# Fitting a helical minibinder to a YdhG-like domain

How does a small helical protein grip a surface that is both greasy and charged? On this YdhG-like domain-containing protein, from unclassified Microbacteriaceae, the site mixes aromatic rings with lysine, arginine and glutamate across strands and loops. A binder has to cover the rings without stranding charges away from water or a partner.

Target sequence: MPKPTPESVDAYLAGLDAPHRELMSAILDFALTEFPGTTTTIAWKKPHVKLGSEYVLGLEALTHHLFFHPFSEKIITDFASRLTEYKTGKRSIQIPLGWEFDSELMRDILSARIAQVG

Starting binder, 74 residues: HNLTEKELDMRDAEIALMLIDDKIGQAKAQIAELRRNHGGMSEAEILAKAYDDNGLDSLADAMKTVIRVHRKYN

In silico complex, binder last:
């Protein structure tokens, strides 16, 4: 069944259980703090980080993890040696709910994506 | 830096297509795994689990973006 489109990122987060909400909030807050000029919005029923009109990161709360989507196959391949402990797709990373926040990895991935669109 | 409205719309459509491609890829991989390792599940149960676990609900919205851009310029 199709879910309704959340009115805002805050509304999306409010609908999550605590483990998903806390992890996703931490990632979104990190992105906004470390990369001034970024904003968040809902697109395709889920939160995204944007720089101007460009998509930097998509996030989605799934049953057992977060879907972390930098929209770049090159980023996944370039970071492969640092992603050995993560389950990855072509352009995505599964972030487990018990993830110990790795700020250096997160910063480097987001910086690489911003360089691609900027 | 001064992309036209059409160029911005085309970028949105490309991003939506990437989302579709990636979520389909993840769902197909999970379906294959479930068939291999969970022989007690019916095909309907396997599809339902892959649908829910990969959030395929969002694909319709991504496809609407692609269709909207296509119709706007064609």
């Amino acid at each position: 069944m199709p879910k309704p489109t959340p009115e805002s990122v805050d509304a999306y987060l409010a609908g999550l259980d605590a483990p998903h909400r806390e992890l996703m909030s931490a990632i979104l807050d990190f992105a906004l703090t470390e990369f001034p000029g970024t904003t968040t919005t809902i697109a395709w029923k889920k939160p995204h980080v944007k720089l101007g009109s460009e998509y930097v990161l998509g996030l989605e709360a799934l049953t057992h993890h977060l879907f972390f989507h930098p929209f770049s196959e090159k980023i996944i391949t370039d970071f492969a040696s640092r992603l050995t402990e993560y389950k990855t797709g072509k352009r995505s990373i599964q972030i487990p709910l018990g993830w110990e926040f790795d700020s250096e990895l997160m910063r480097d991935i987001l910086s690489a994506r911003i360089a691609q669109v900027g | 830096h001064n992309l036209t409205e059409k160029e911005l719309d085309m970028r949105d459509a490309e991003i939506a297509l990437m989302l579709i491609d990636d979520k389909i890829g993840q769902a197909k991989a999970q379906i294959a795994e479930l068939r291999r390792n969970h022989g007690g599940m019916s095909e309907a149960e396997i599809l339902a689990k892959a649908y829910d676990d990969n959030g395929l609900d969002s694909l319709a919205d991504a496809m609407k973006t692609v269709i909207r851009v296509h119709r706007k310029y064609n």

Every structure and binding verdict here comes from computation, not experiment. The binder meets the target mainly through helices 1 and 3. Each candidate carries substitutions in the binder and is compared with the reference, the best design so far.

## 1. Leu19Ile/Asp57Leu

Leu19, in helix 1, packs against the target's Trp44, Lys46 and His69, while Asp57, in helix 3, only grazes its Lys3. Predicted affinity increases, and this candidate becomes the reference.

Ile19 trades the target's Lys46 for Phe71, and Leu57 finds no steady partner. A branched hydrocarbon plausibly suits these aromatic rings, though the paired substitutions cannot be credited separately.

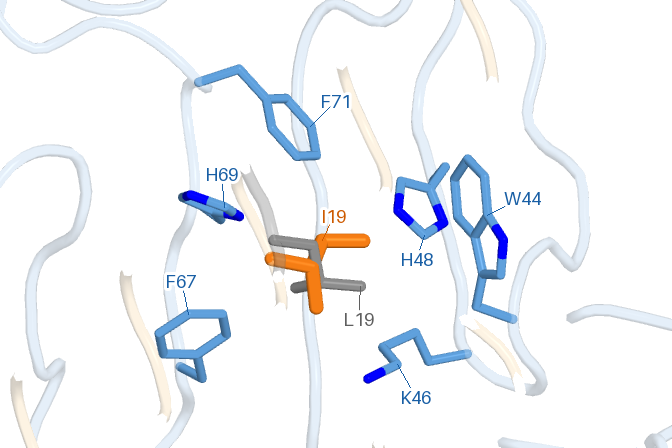
Leu19Ile near the target's Trp44, His69 and Phe71, with the old side chain gray, the new one orange and target residues blue. Each close-up shows one of several predicted models, with close polar atoms joined by dashes; the discussion ignores those that don't recur across predictions.

## 2. Leu8Tyr/Gly55Val

Leu8, in helix 1, brushes the target's Ser53, and the loop residue Gly55 brushes its Glu60 and Leu62. The pair decreases predicted affinity.

The binder docks differently, with Tyr8 against the target's Thr88, Gly89 and Gln94, and Val55 without a lasting contact. The new contacts apparently fail to make up for the old arrangement.

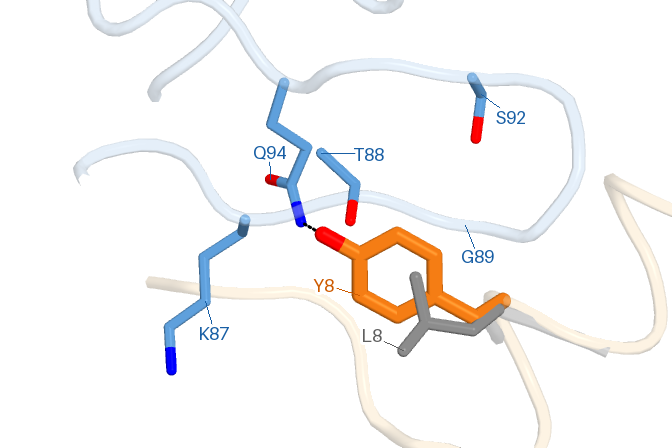
Leu8Tyr near the target's Thr88, Gly89 and Gln94, with the old binder laid onto the new pose.

## 3. Ser58Met/Asp61Glu

In helix 3, Ser58 lightly touches the target's Lys46 and Glu60, while Asp61 lies against its Trp44 and forms a salt bridge with its Lys45. Predicted affinity decreases.

The pose changes again, leaving Met58 just within reach of the target's Arg113 and Glu61 of its Arg91. Keeping the negative charge does not preserve the bridge, though either substitution could cause the move.

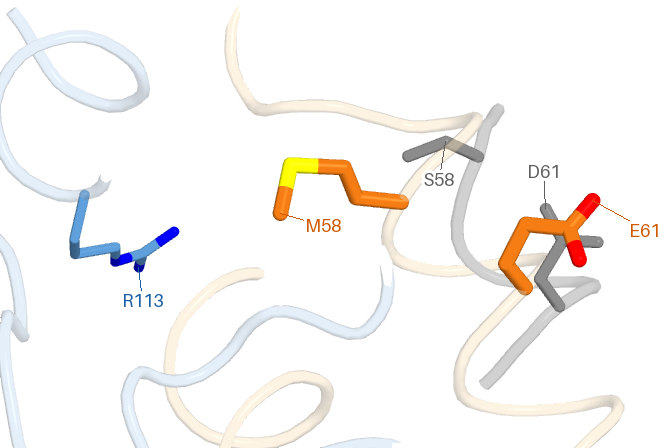
Ser58Met/Asp61Glu and the target's Arg113, with the old binder laid onto the new pose.

## 4. Met18Arg/Lys23Arg

Along helix 1, Met18 rests on the target's Phe71 and Arg91, and Lys23 pairs with its Glu60 and touches its Phe67. Predicted affinity holds about level, so the reference stays.

Arg23 keeps those contacts. Arg18 preserves the packing and hydrogen-bonds to the backbone of the target's Phe71, but nearby positive charges on its Arg91 and Arg113 may cancel any benefit.

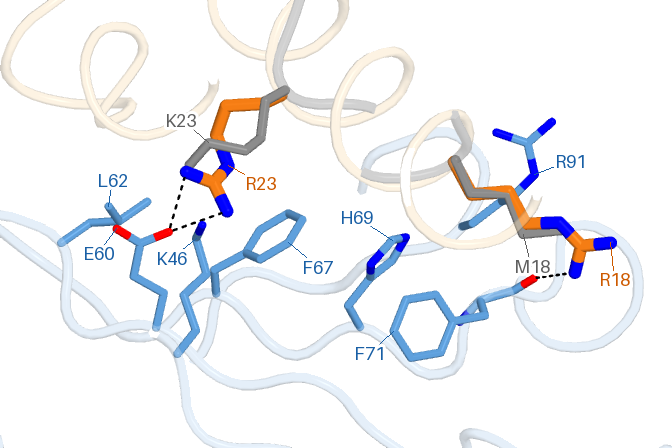
Met18Arg/Lys23Arg near the target's Glu60, Phe67, Phe71 and Arg91.

## 5. Ile19His/Asp22Trp

Ile19 sits among the target's Trp44, His69 and Phe71. One turn along, Asp22 hydrogen-bonds to that histidine and forms a salt bridge with the target's Arg91. A large decrease in predicted affinity follows.

No reliable pose emerges, so new contacts cannot be assigned. Putting a polar ring in a greasy spot and replacing a paired charge with bulk could both be costly.

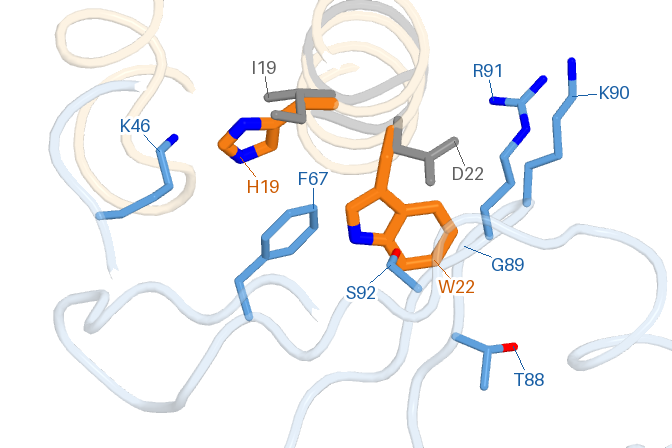
Ile19His/Asp22Trp laid onto the earlier design's pose, near the target's Phe67, Arg91 and Ser92.

## 6. Gln26Trp

Further along helix 1, Gln26 touches the target's Phe67 and hydrogen-bonds to its Ser92 and Gln94. The substitution increases predicted affinity, giving a new reference.

Trp26 spreads over the target's Lys87, Thr88, Gly89 and Gln94 while retaining a hydrogen bond to Ser92. The binder's Asp22 also bonds to that serine, giving up its bond to the target's His69. Tryptophan probably suits this loop because it combines a broad face with a hydrogen-bond donor.

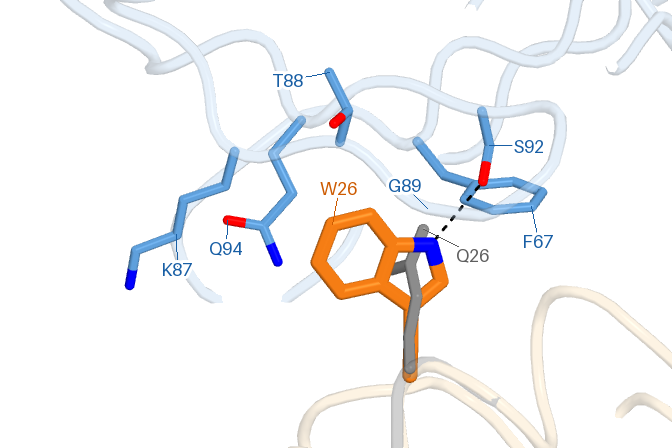
Gln26Trp near the target's Lys87, Thr88, Gly89, Ser92 and Gln94.

## 7. Met18Ala

Met18 spans the target's Phe71 and Arg91. With alanine here, predicted affinity decreases.

Ala18 reaches only the arginine, and the binder's Asp22 loses its salt bridge to that residue. A long side chain, whether methionine or the earlier arginine, seems to cover the aromatic ring and support the neighboring polar contacts.

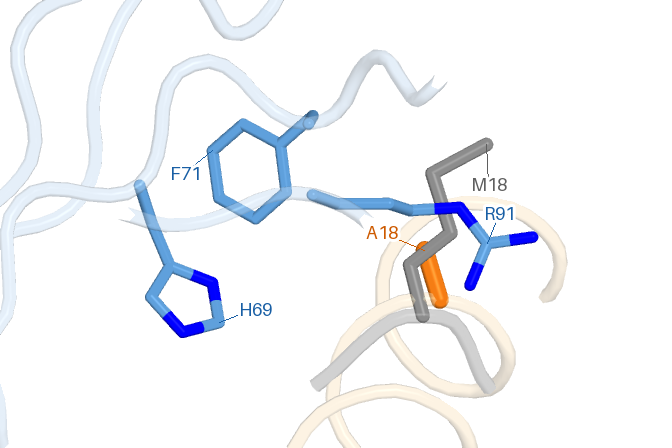
Met18Ala near the target's His69, Phe71 and Arg91.

## 8. Ala16Leu/Ile19Lys

Ala16 and Ile19, both in helix 1, contact the target's Trp44, and Ile19 also meets its Phe71. Predicted affinity decreases sharply.

Leu16 still touches the tryptophan, but Lys19 leaves it and hydrogen-bonds to the target's His48. The binder's Asp61 and Thr65 lose their packing and hydrogen bond, respectively, with Trp44. Crowding at 16, charge at 19 or both may be responsible.

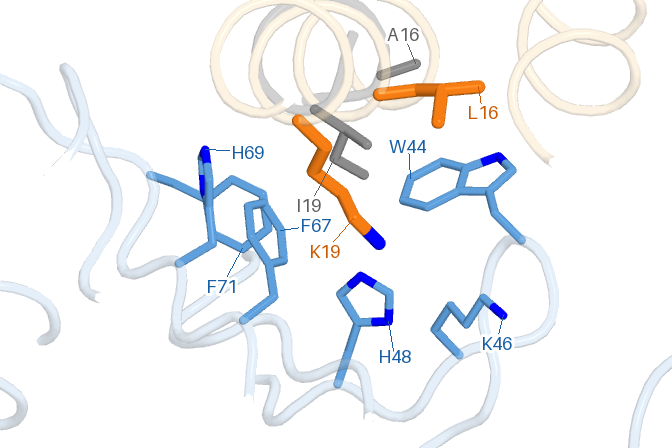
Ala16Leu/Ile19Lys near the target's Trp44, His48 and Phe71.

## 9. Lys23Tyr/Asp61Trp

Lys23 forms a salt bridge with the target's Glu60, and Asp61 with its Lys45. Replacing both leaves predicted affinity essentially unchanged, and neither substitution is kept.

Tyr23 hydrogen-bonds to the target's Glu60 and lies against its Lys46 and Phe67, while Trp61 contacts its Trp44 and Lys45. Aromatic surface may compensate for the missing ion pairs.

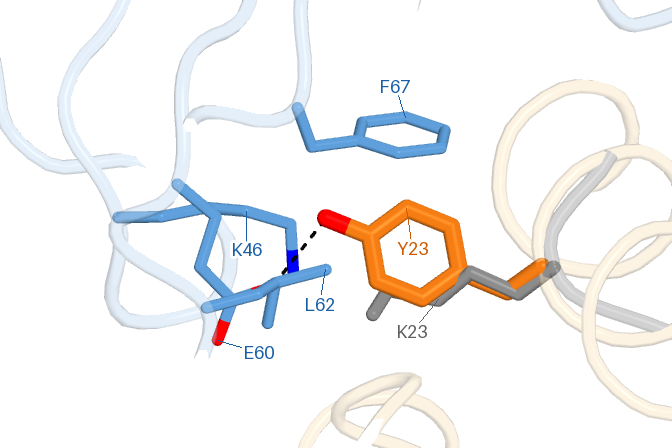
Lys23Tyr near the target's Lys46, Glu60 and Phe67.

## 10. Met18Gly/Asp53Ser

Met18 covers the target's Phe71 and Arg91, whereas Asp53, in helix 2, only skims its Leu62. The decrease in predicted affinity is large.

Ser53 remains peripheral, Gly18 hardly reaches the target's Arg91, and the binder's Asp22 again loses its salt bridge. Glycine likely extends the problem seen with alanine and may loosen the helix, although serine could contribute.

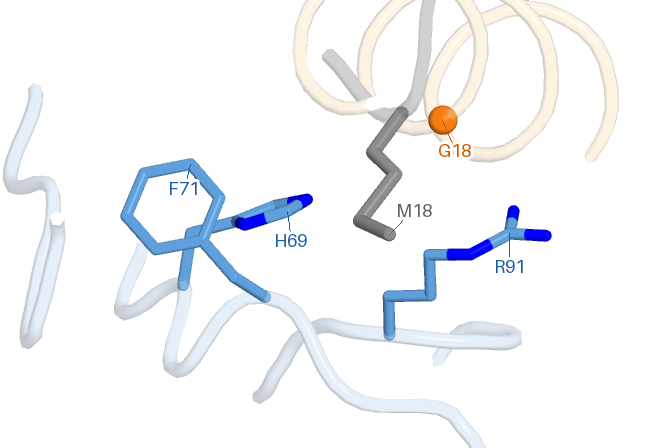
Met18Gly near the target's His69, Phe71 and Arg91.

## 11. Leu8Val

Leu8 makes only glancing contact with the target's Ser53. Shortening it has little effect on predicted affinity, and the reference stands.

Val8 is just as marginal, suggesting that this position contributes little in the current pose.

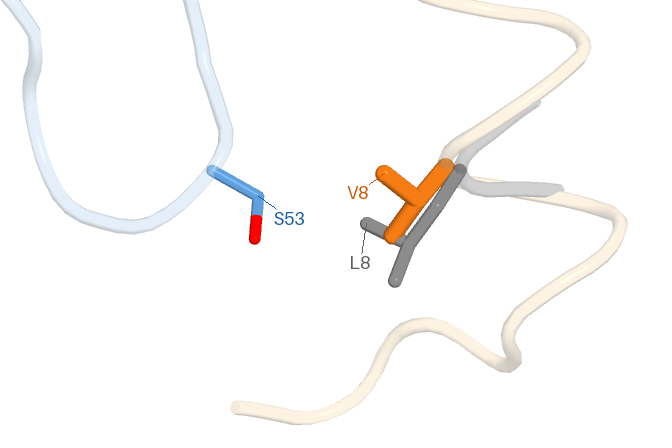
Leu8Val beside the target's Ser53.

## 12. Asn54Phe/Asp61Gln

Asn54, in helix 2, grazes the target's Leu62, and Asp61 pairs with its Lys45. This candidate's predicted affinity decreases.

Phe54 gains no real packing, while Gln61 touches the target's Trp44 and Lys45 without a salt bridge. Tryptophan at 61 was tolerated alongside Tyr23, so charge is not indispensable, but glutamine may offer too little in exchange. The phenylalanine could also carry a cost.

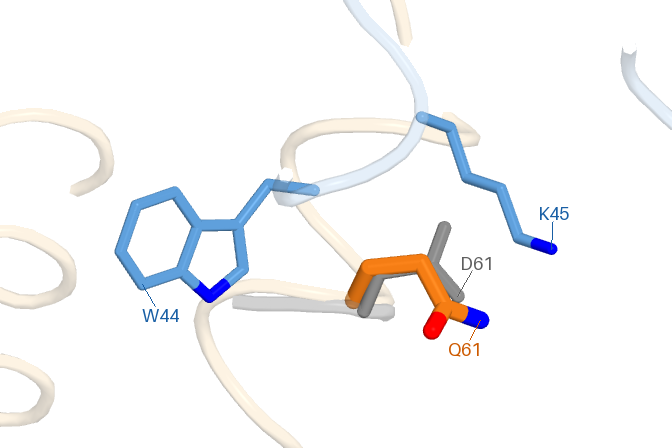
Asp61Gln near the target's Trp44 and Lys45.

## 13. Arg11Lys/Ile15Val

In helix 1, Arg11 forms a salt bridge with the target's Glu54, and Ile15 nestles among its Trp44, Tyr55 and Phe71. Predicted affinity stays much the same, as does the choice of reference.

Lys11 and Val15 keep the same partners, probably because they preserve the positive charge and the branched hydrocarbon.

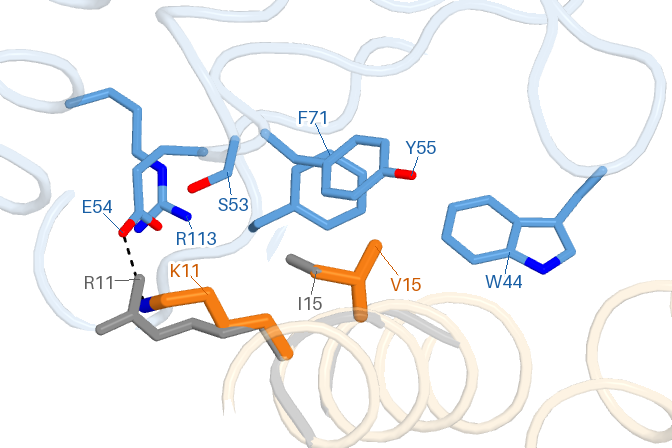
Arg11Lys/Ile15Val near the target's Trp44, Glu54, Tyr55 and Phe71.

## 14. Arg11Glu/Ala16Arg

Arg11 pairs with the target's Glu54, and Ala16 sits against its Trp44. Together, the substitutions greatly decrease predicted affinity.

Glu11 now places like charges side by side. Arg16 still touches the tryptophan, but the binder's Asp61 stops packing against the target's Trp44 and Lys45. Both repulsion and crowding are plausible causes.

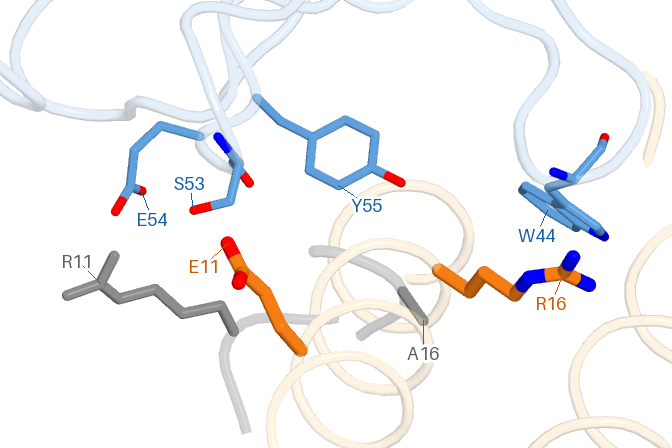
Arg11Glu/Ala16Arg near the target's Trp44 and Glu54.

## 15. Ala16Tyr

Ala16 presents just a methyl group to the target's Trp44. With tyrosine in its place, predicted affinity decreases steeply.

Tyr16 contacts the ring, but the binder's Asp61 and Thr65 no longer pack against it. This lone substitution suggests that bulk at 16 pries helix 3 away, which also fits the leucine and arginine candidates.

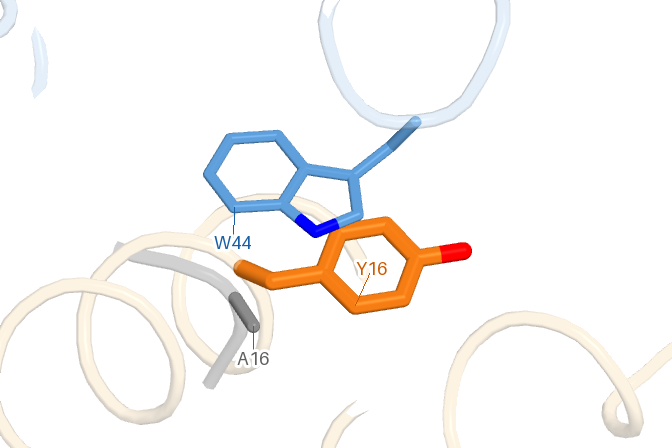
Ala16Tyr beside the target's Trp44.

## 16. Asp22Pro/Lys23His

Asp22 engages the target's His69, Arg91 and Ser92, while Lys23 meets its Glu60 and Phe67. Predicted affinity decreases by a wide margin.

The binder adopts another pose, with Pro22 and His23 merely brushing the target's Ser53 and Glu54. Both salt bridges are gone, and proline may also distort helix 1.

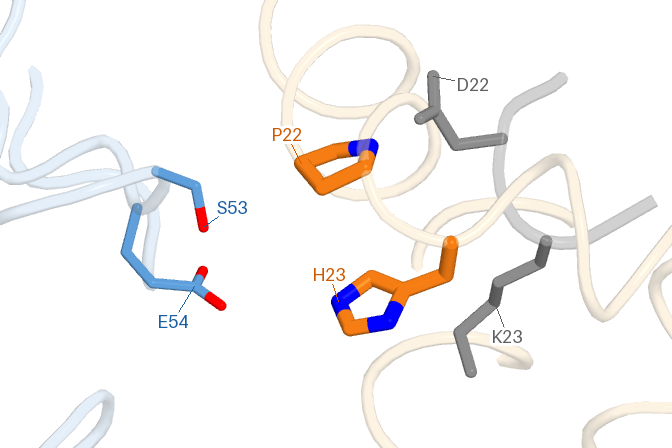
Asp22Pro/Lys23His near the target's Ser53 and Glu54, with the old binder laid onto the new pose.

## 17. Leu57Asp/Ala62Tyr

In helix 3, Leu57 has no consistent target contact, and Ala62 scarcely reaches the target's Trp44. Predicted affinity increases, and both substitutions enter the reference.

Tyr62 packs against the tryptophan, and the restored Asp57 forms a salt bridge with the target's Lys3. The binder's Asp12 also gains a hydrogen bond to the target's Tyr55. Aromatic packing and charge pairing may both help, but their shares are unresolved.

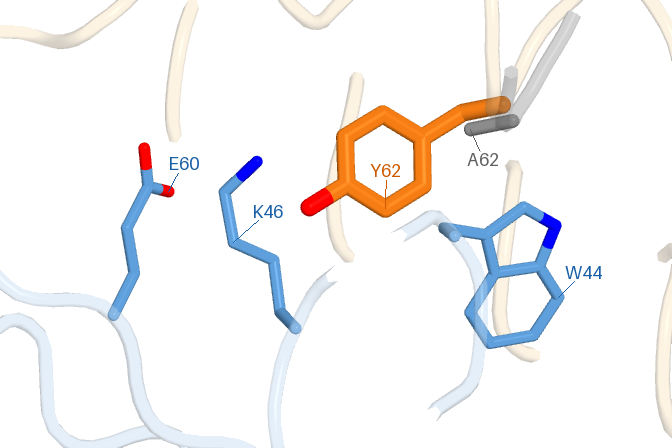
Ala62Tyr near the target's Trp44, Lys46 and Glu60.

## What this target wants

Candidate 17 is the best overall, with a confidently modelled interface and a large increase in predicted affinity over the start. Its net substitutions are Leu19Ile/Gln26Trp/Ala62Tyr.

Final binder: HNLTEKELDMRDAEIALMIIDDKIGWAKAQIAELRRNHGGMSEAEILAKAYDDNGLDSLADYMKTVIRVHRKYN

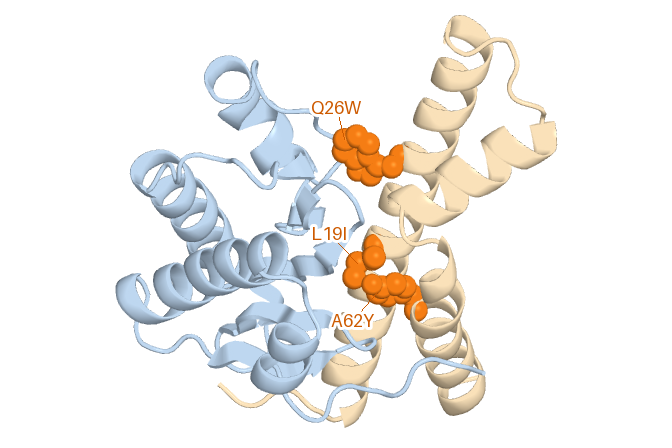
The final complex, with the target pale blue, the binder pale orange and side chains that differ from the start as orange spheres.

The predictions favor a close nonpolar fit around the target's Trp44 and Phe71. On the binder, that means branched hydrocarbons at 15 and 19, a small alanine at 16 and a long side chain at 18. From helix 3, Tyr62 and Thr65 add packing against that tryptophan, while Trp26 in helix 1 covers the target's loop from Lys87 to Ser92.

Around this core, the favored design matches charges. Its Asp21 and Asp22 face the target's Lys90 and Arg91, and its Asp57 and Asp61 meet the target's Lys3 and Lys45. Positive side chains at 11 and 23 pair with the target's Glu54 and Glu60, though aromatics at 23 and 61 are tolerated together.

The clearest things to avoid are bulk at 16 and a short side chain at 18. With less certainty, because they come from paired substitutions, the predictions also disfavor polar residues at 19, a negative charge at 11 and the loss of Asp22.